Nanobody edits against a Pedobacter XRE family regulator

The site posed a problem of mixed chemistry. Lysines and an arginine lay among acidic side chains, beside an exposed stretch of aromatic and aliphatic residues. A binder had to accommodate charges of both signs and cover the greasy stretch, while paying for any polar group it removed from water. The target was an XRE family transcriptional regulator from Pedobacter, possibly a single domain of it, and the binder was a 121-residue nanobody.

Target sequence: MKYKEMKLTFGQKFVLLRQIADRTEAETALLLKKRLDSYLKHEADFLYPTEALLRRTASLYGLSYQELLEFGEFD

Starting nanobody: DVQLQESGGGSVQAGGSLTLSCTASGLVSGIDDMGWYRQAPGKERELIATINSGGIPKYKDSVQGRFIITRDNTGDNTKSTVTLQMNRLKPEDTAVYYCNTEDQERDESTWGQGTRVTVSS

The two are predicted to dock like this:
Amino acid sequence: MKYKEMKLTFGQKFVLLRQIADRTEAETALLLKKRLDSYLKHEADFLYPTEALLRRTASLYGLSYQELLEFGEFD
Amino acid sequence: DVQLQESGGGSVQAGGSLTLSCTASGLVSGIDDMGWYRQAPGKERELIATINSGGIPKYKDSVQGRFIITRDNTGDNTKSTVTLQMNRLKPEDTAVYYCNTEDQERDESTWGQGTRVTVSS
Repeated sequence: MKYKEMKLTFGQKFVLLRQIADRTEAETALLLKKRLDSYLKHEADFLYPTEALLRRTASLYGLSYQELLEFGEFD
Repeated sequence: DVQLQESGGGSVQAGGSLTLSCTASGLVSGIDDMGWYRQAPGKERELIATINSGGIPKYKDSVQGRFIITRDNTGDNTKSTVTLQMNRLKPEDTAVYYCNTEDQERDESTWGQGTRVTVSS
């Protein structure tokens, strides 16, 4: 039987990376230079992130842009 | 600056339908998402539906399948209009509905004045 890998939404990636880093939503929004209400929309998948936000997020967590896009796809 | 014009609220019996409209004007070229929050008496304001510039909607589970959000960016770049078709309304849908815009580049959000919706049993 062949299993399909789970594909994470961007919101799920934001939540997991933040939890791994042991930060609050507010701390993370500040580090990403975003209003908290906007950042929470991203975590809930109500707002699609810009490439600029994704690149800042990758940098925040020590990832390349490509590593962020692949986060959770092969773990 | 972005200015919002809301319309469409009112009273309806349970099972009925209402359509809300929200038109953004001013600096609308930077708006990523538009949508609605609602706030029932005694409760926190909750996000219920959004639609991005590409027309992709997202819904809170409580309204999924009953509410339909659409966005019309046609014409010039001076206005953007979203419509929320609310079907099979329930008394728990009674709230003030607030149109909201999101501009990620400017890290700005604009709110409408609120539109009252009352659903009687």

All structures and binding effects described here were inferred by computation, and none was observed in an experiment. Residues are numbered sequentially along each chain, without an antibody numbering scheme.

The site comprised target D37, S38, K41, H42 and A44 in helices, with K33 to R35 and D45 to T50 in loops. The nanobody's CDR3 met the charged part, while CDR2 and framework L47 gathered around target F46. A script chose the edits, and each candidate was compared with the baseline, the best design up to that point. Edited positions always belong to the binder.

1. The first candidate carried S109E in CDR3, where the serine only grazed target R35 and D37. The edit was predicted to leave binding about the same, and the baseline stood. The glutamate lay against target R35 but also brought its charge near target D37, and binder Y37 lost contact with target K41. Any gain from the arginine may have been cancelled by the neighbouring acid.

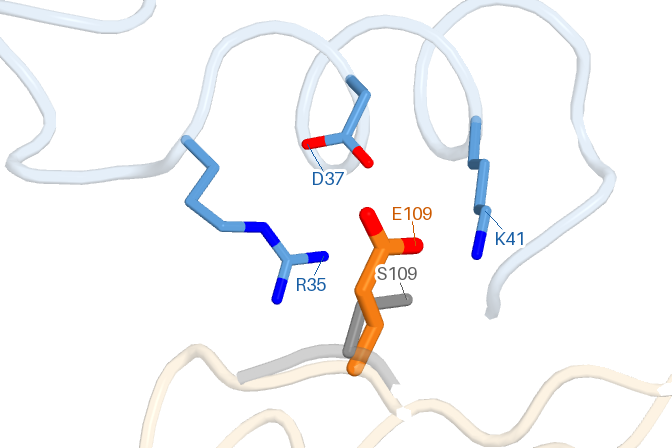
S109E beside target R35, D37 and K41, with the old side chain gray, the new one orange and target residues blue. These views use one predicted model apiece and draw its polar contacts as dashes; the text follows the consensus of the predictions, so the two can differ.

2. This candidate combined D33V in CDR1 with Q104G in CDR3. D33 rested against target L47, while Q104 hydrogen-bonded to target H42 and the Y48 backbone and lay against target L47 and T50. With these edits, binding would probably be compromised, and the pair was dropped. The complex could not be modelled with confidence. Glycine removes everything the glutamine side chain offered, a plausible cause, although the edits were not separated.

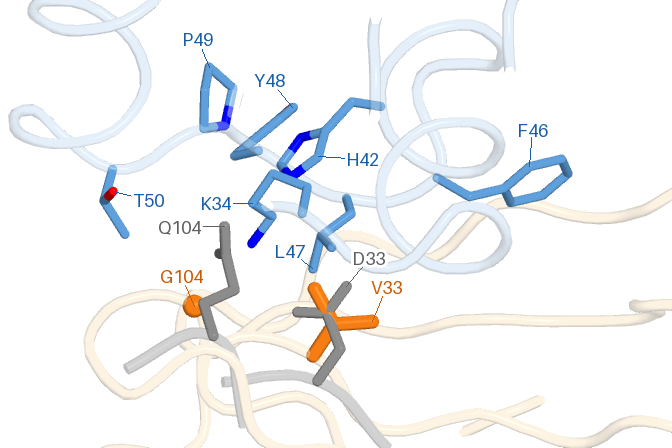
Q104G and D33V with target H42, F46, L47, Y48 and T50.

3. D33Y put a large aromatic ring in place of the aspartate touching target L47. The variant lost predicted affinity and was set aside. No reliable binding geometry emerged. A ring might seem a natural partner for leucine, but this one may have been too bulky for the space.

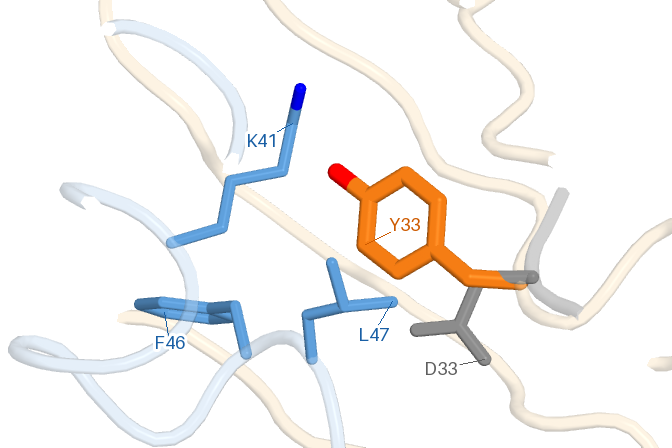
D33Y near target K41, F46 and L47.

4. E102K reversed a charge in CDR3. The glutamate formed salt bridges with target R35 and K41, hydrogen-bonded to S38 and touched target L47, though it also sat near D37. Binding was expected to decrease relative to the baseline, so E102 stayed. The variant's placement was uncertain. A lysine would face the very cations that had paired with the glutamate, which probably outweighed any attraction to target D37.

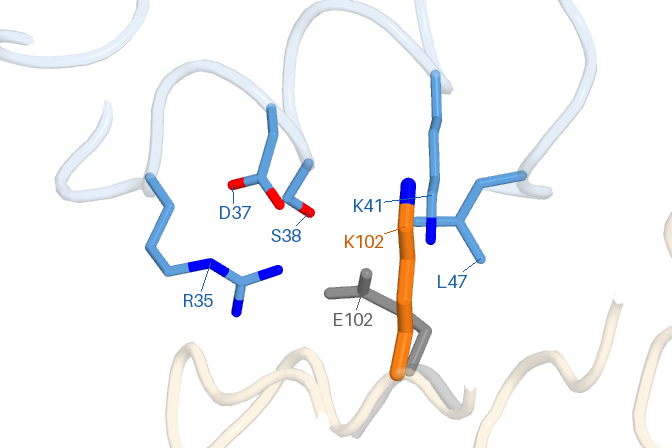
E102K, overlaid on the earlier design's pose, with target R35, D37, S38, K41 and L47.

5. Next came S109A, which removed the hydroxyl from the serine at the fringe of target R35 and D37. It was predicted to help binding, and this candidate became the baseline. The alanine made the same marginal contacts, so these did not explain the gain. Shedding a hydroxyl with no clear partner on the target, or a change in the loop's preferred shape, could have contributed.

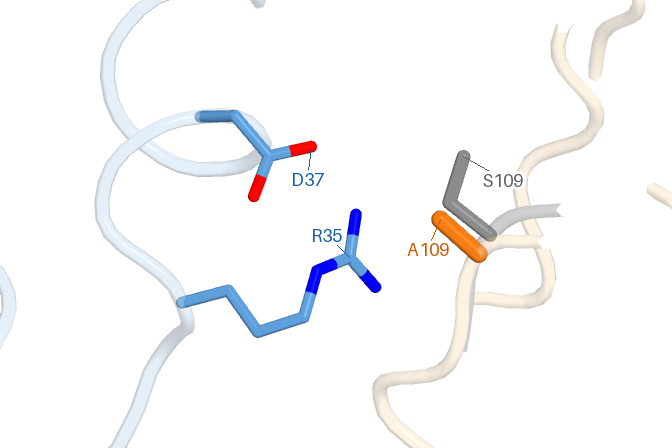
S109A next to target R35 and D37.

6. D33P replaced the CDR1 aspartate beside target L47 with proline. If this edit were made, binding would probably suffer, and it was not adopted. The proline still touched target L47. Binder Y37 gained a hydrogen bond to target K41, and binder E102 settled against that lysine but lost its hydrogen bond to target S38. Proline's constrained backbone may have shifted the neighbouring side chains unfavorably.

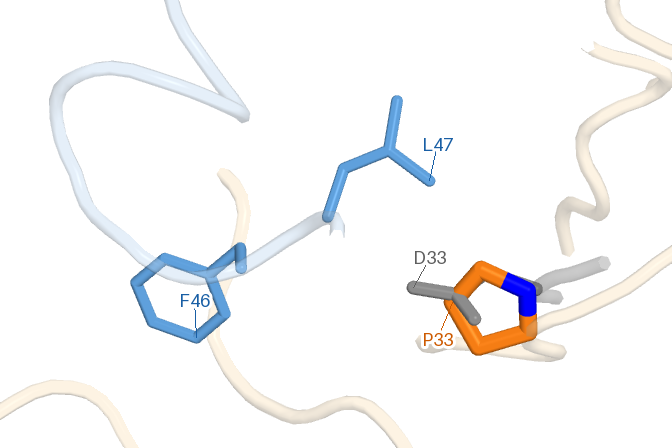
D33P with target F46 and L47.

7. D33R exchanged the same aspartate, still against target L47, for a long cation. The variant showed a large loss of predicted affinity and was discarded. It gave no trustworthy model of the complex. Arginine would bring both bulk and positive charge to a leucine contact not far from target K41, and either could have been costly.

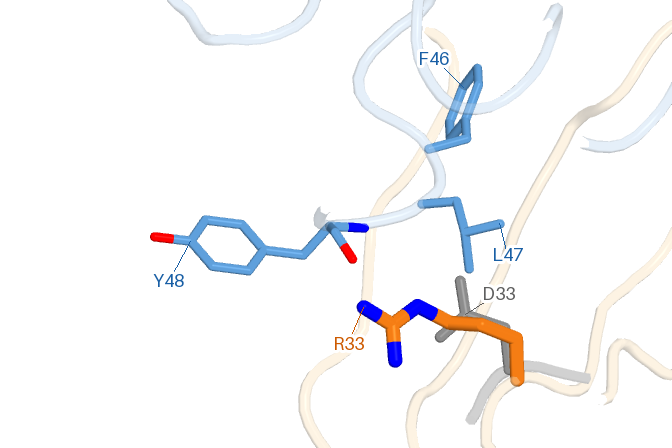
D33R near target F46, L47 and Y48.

8. N100M altered the CDR3 asparagine that hydrogen-bonded to target K41. Binding was expected to fall far below that of the baseline, which was retained. The nanobody could not be placed confidently. Methionine is a poor substitute for an amide oxygen as a hydrogen-bond acceptor, so the lysine's charged tip probably lost a partner it needed.

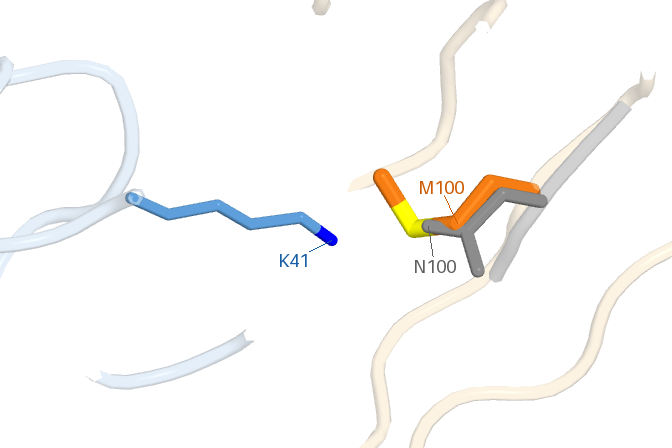
N100M, overlaid on the earlier design's pose, with target K41.

9. This candidate paired Y59E in CDR2 with E102K. Y59 only brushed target F46, whereas E102 bridged target R35 and K41 and contacted S38 and target L47. Together the edits were predicted to hurt binding severely, and neither was kept. No dependable structure resulted. The charge reversal had already been unfavorable alone in candidate 4 and was a likely contributor, but the share due to Y59E remained unknown.

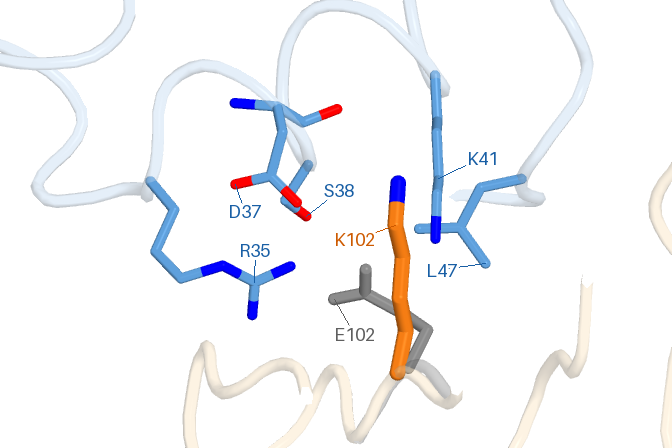
E102K, laid onto the earlier design's pose, among target R35, D37, S38, K41 and L47.

10. D107N turned a CDR3 acid into an amide of similar shape. The aspartate lay against target K34 and R35, formed salt bridges with them, and shared backbone hydrogen bonding with R35. With this edit, binding would probably be improved, and it joined S109A in the baseline. The salt bridges were gone, but the asparagine kept the K34 contact and the hydrogen bonds with R35, and added one to the backbone of target K33. Unlike a carboxylate, an amide can donate to backbone carbonyls, and it costs less to remove from water. These advantages may have exceeded the value of the ion pairs.

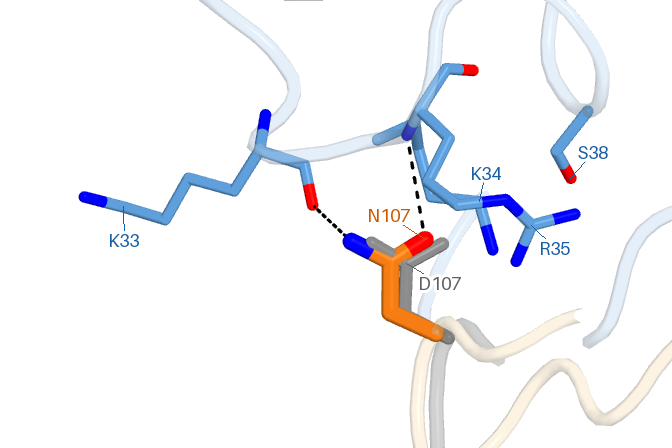
D107N with target K33, K34, R35 and S38.

11. A109E put glutamate at position 109, now in place of an alanine that skimmed target R35 and D37. The variant lost computed affinity, so the alanine remained. The glutamate lay along target R35 and formed a salt bridge with it, but again approached D37. Repulsion and the cost of shedding water may have consumed the benefit. This agreed with the earlier candidates, in which glutamate had only matched serine and alanine had surpassed serine.

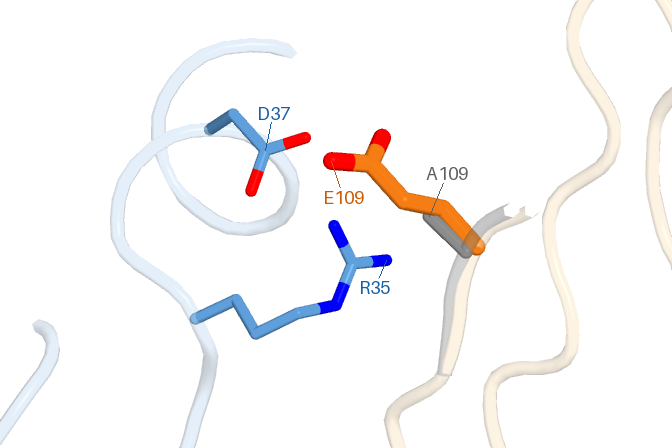
A109E beside target R35 and D37.

12. K58R swapped one cation for another in CDR2. In this baseline the lysine hydrogen-bonded to the backbone of target D45 and leaned against D45, F46 and Y48. Binding was expected to stay level, and K58 was retained. The arginine preserved the hydrogen bond and the F46 contact while giving up the packing with D45 and Y48. Either long basic side chain apparently served here.

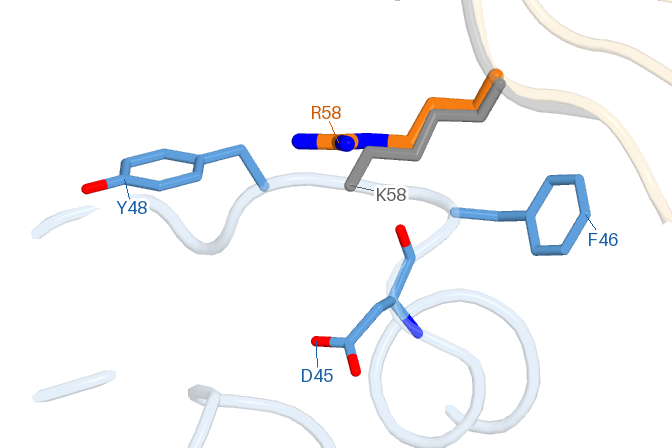
K58R with target D45, F46 and Y48.

13. N100P and Q104W came together in CDR3. N100 hydrogen-bonded to target K41, and Q104 to target H42 and the Y48 backbone while touching target L47 and T50. The pair was predicted to hurt binding greatly and was rejected. The binding mode was left unresolved. Proline offers the lysine no side-chain acceptor and restricts the loop, while tryptophan is unlikely to reproduce the glutamine's bonds in the same space. Either could have been responsible.

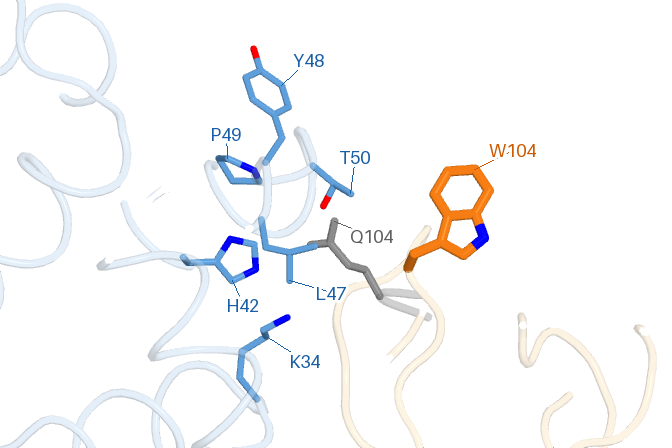
Q104W with target H42, L47, Y48, P49 and T50.

14. This candidate joined N100L with E108T, also in CDR3. N100 bonded to target K41 through its side chain, and E108 to target R35 through its backbone. If both edits were made, binding would probably be badly compromised, and the baseline held. The threonine preserved the backbone bond, but the leucine scarcely reached K41, although binder L47 gained contact with that lysine. The missing hydrogen bond at position 100 was the likelier cause, given N100M, but an effect of E108T could not be excluded.

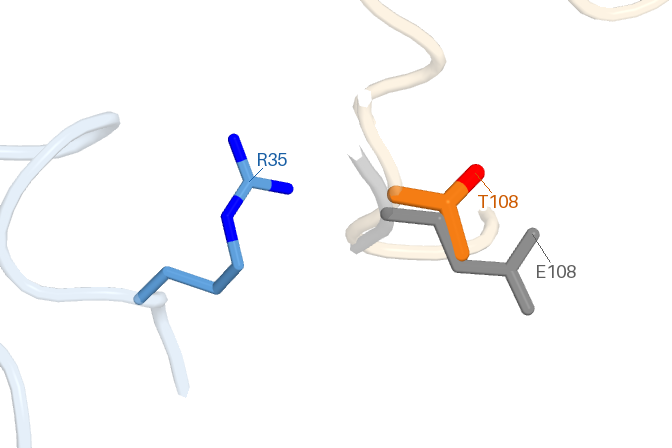
E108T next to target R35.

15. Y59W and A109N enlarged two peripheral residues, the tyrosine at the edge of target F46 and the alanine at the edge of target R35 and D37. The variant suffered a steep drop in predicted affinity and was not carried forward. Its position on the target was too uncertain to interpret. The light original contacts did not explain so large an effect, and neither edit was tested alone.

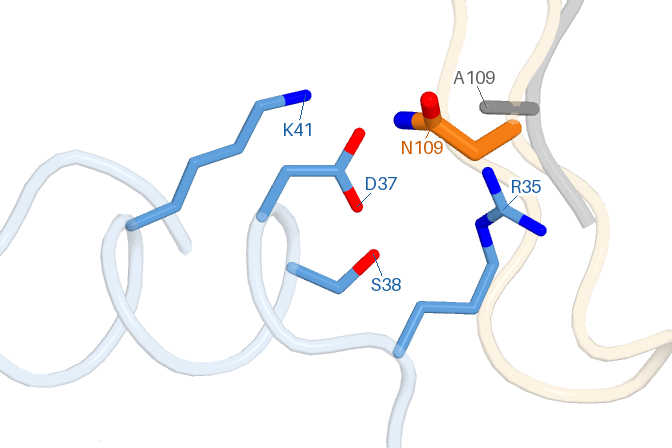
A109N near target R35, D37, S38 and K41.

16. D33F was combined with E108D. D33 touched target L47, and the E108 backbone hydrogen-bonded to target R35. Binding was expected to decrease sharply, and both edits were dropped. The phenylalanine contacted target K41 and L47, and binder E102 gained packing with target S38. However, D108 made only glancing contact with target R35, and binder N107 lost its K34 contact and its hydrogen bond to the R35 backbone. This end of CDR3 seemed to have loosened, whether from the shorter acid or from the ring displacing the binder.

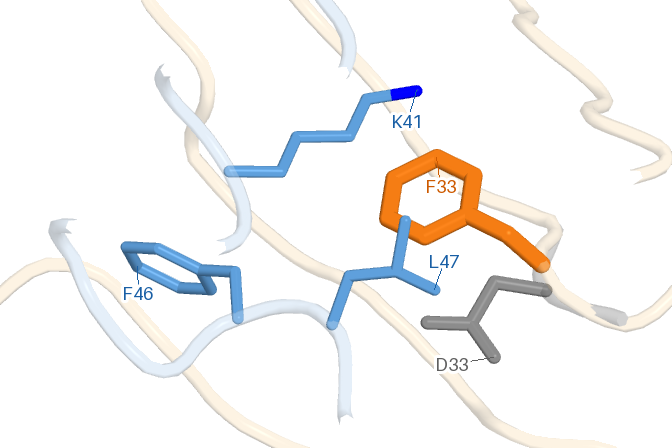
D33F with target K41, F46 and L47.

17. This candidate carried D33V and N100Q, replacing the aspartate against target L47 and the asparagine bonded to target K41. The pair was predicted to help binding and entered the baseline. The valine touched target K41 as well as target L47, the glutamine hydrogen-bonded to both D37 and K41 of the target, and binder L47 also met K41. A compact nonpolar group plausibly suited the leucine and the lysine's hydrocarbon stem, while the longer amide could accept from the lysine and donate to the aspartate. Neither edit was isolated, so the gain belonged to the pair. It did suggest that Q104G had been the liability in candidate 2.

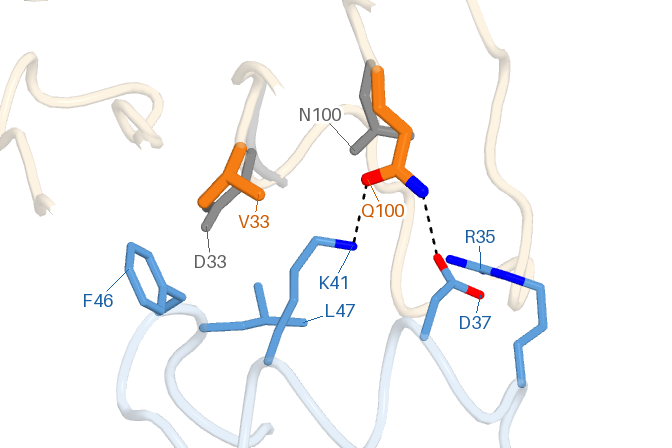
D33V and N100Q with target R35, D37, K41, F46 and L47.

18. Y59F removed the hydroxyl from the CDR2 tyrosine that lightly touched target F46. With this edit, binding would probably be about unchanged, and Y59 stayed. The phenylalanine made the same faint contact, suggesting that the hydroxyl contributed little.

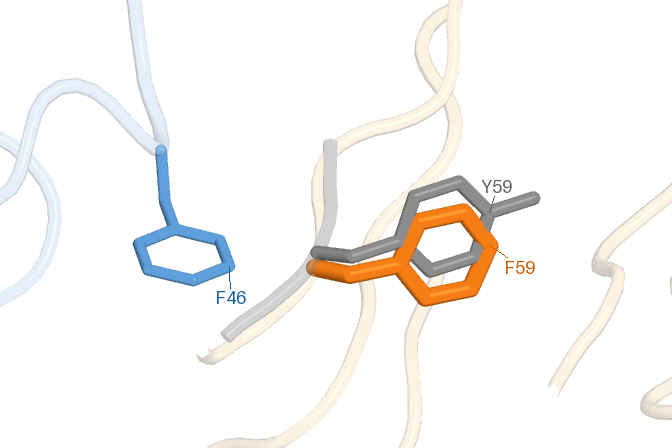
Y59F near target F46.

The best design overall was candidate 17, carrying D33V, N100Q, D107N and S109A. It was predicted to bind far better than the starting nanobody, with moderate confidence in the modelled interface.

Final nanobody: DVQLQESGGGSVQAGGSLTLSCTASGLVSGIDVMGWYRQAPGKERELIATINSGGIPKYKDSVQGRFIITRDNTGDNTKSTVTLQMNRLKPEDTAVYYCQTEDQERNEATWGQGTRVTVSS

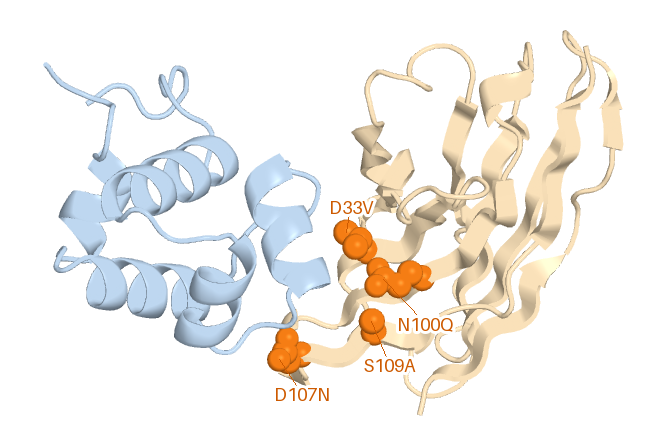
The whole final complex, with the target pale blue, the binder pale orange and side chains that differ from the start as orange spheres.

For this target, the predictions favored a CDR3 that supplied well-placed polar partners. They favored an acid at binder position 102, between target R35 and K41, and an amide at 100 for K41, with glutamine also reaching D37. Position 107 did better as a neutral amide bonding to the backbone of target K33 and R35 than as an acid forming salt bridges. Q104, serving target H42 and Y48, and E108, with its backbone bond to R35, appeared worth keeping, though both were changed only alongside other edits. Alanine was the preferred residue at 109.

Around the hydrophobic stretch, the predictions favored compact valine at binder position 33, at least together with Q100. Binder Y37, L47 and T50, never edited, covered target K41 and F46, while position 58 accepted lysine or arginine and position 59 tyrosine or phenylalanine. The predictions argued against aromatic rings, arginine or proline at 33, nonpolar residues at 100, a positive charge at 102, and an acid at 109 close to target D37.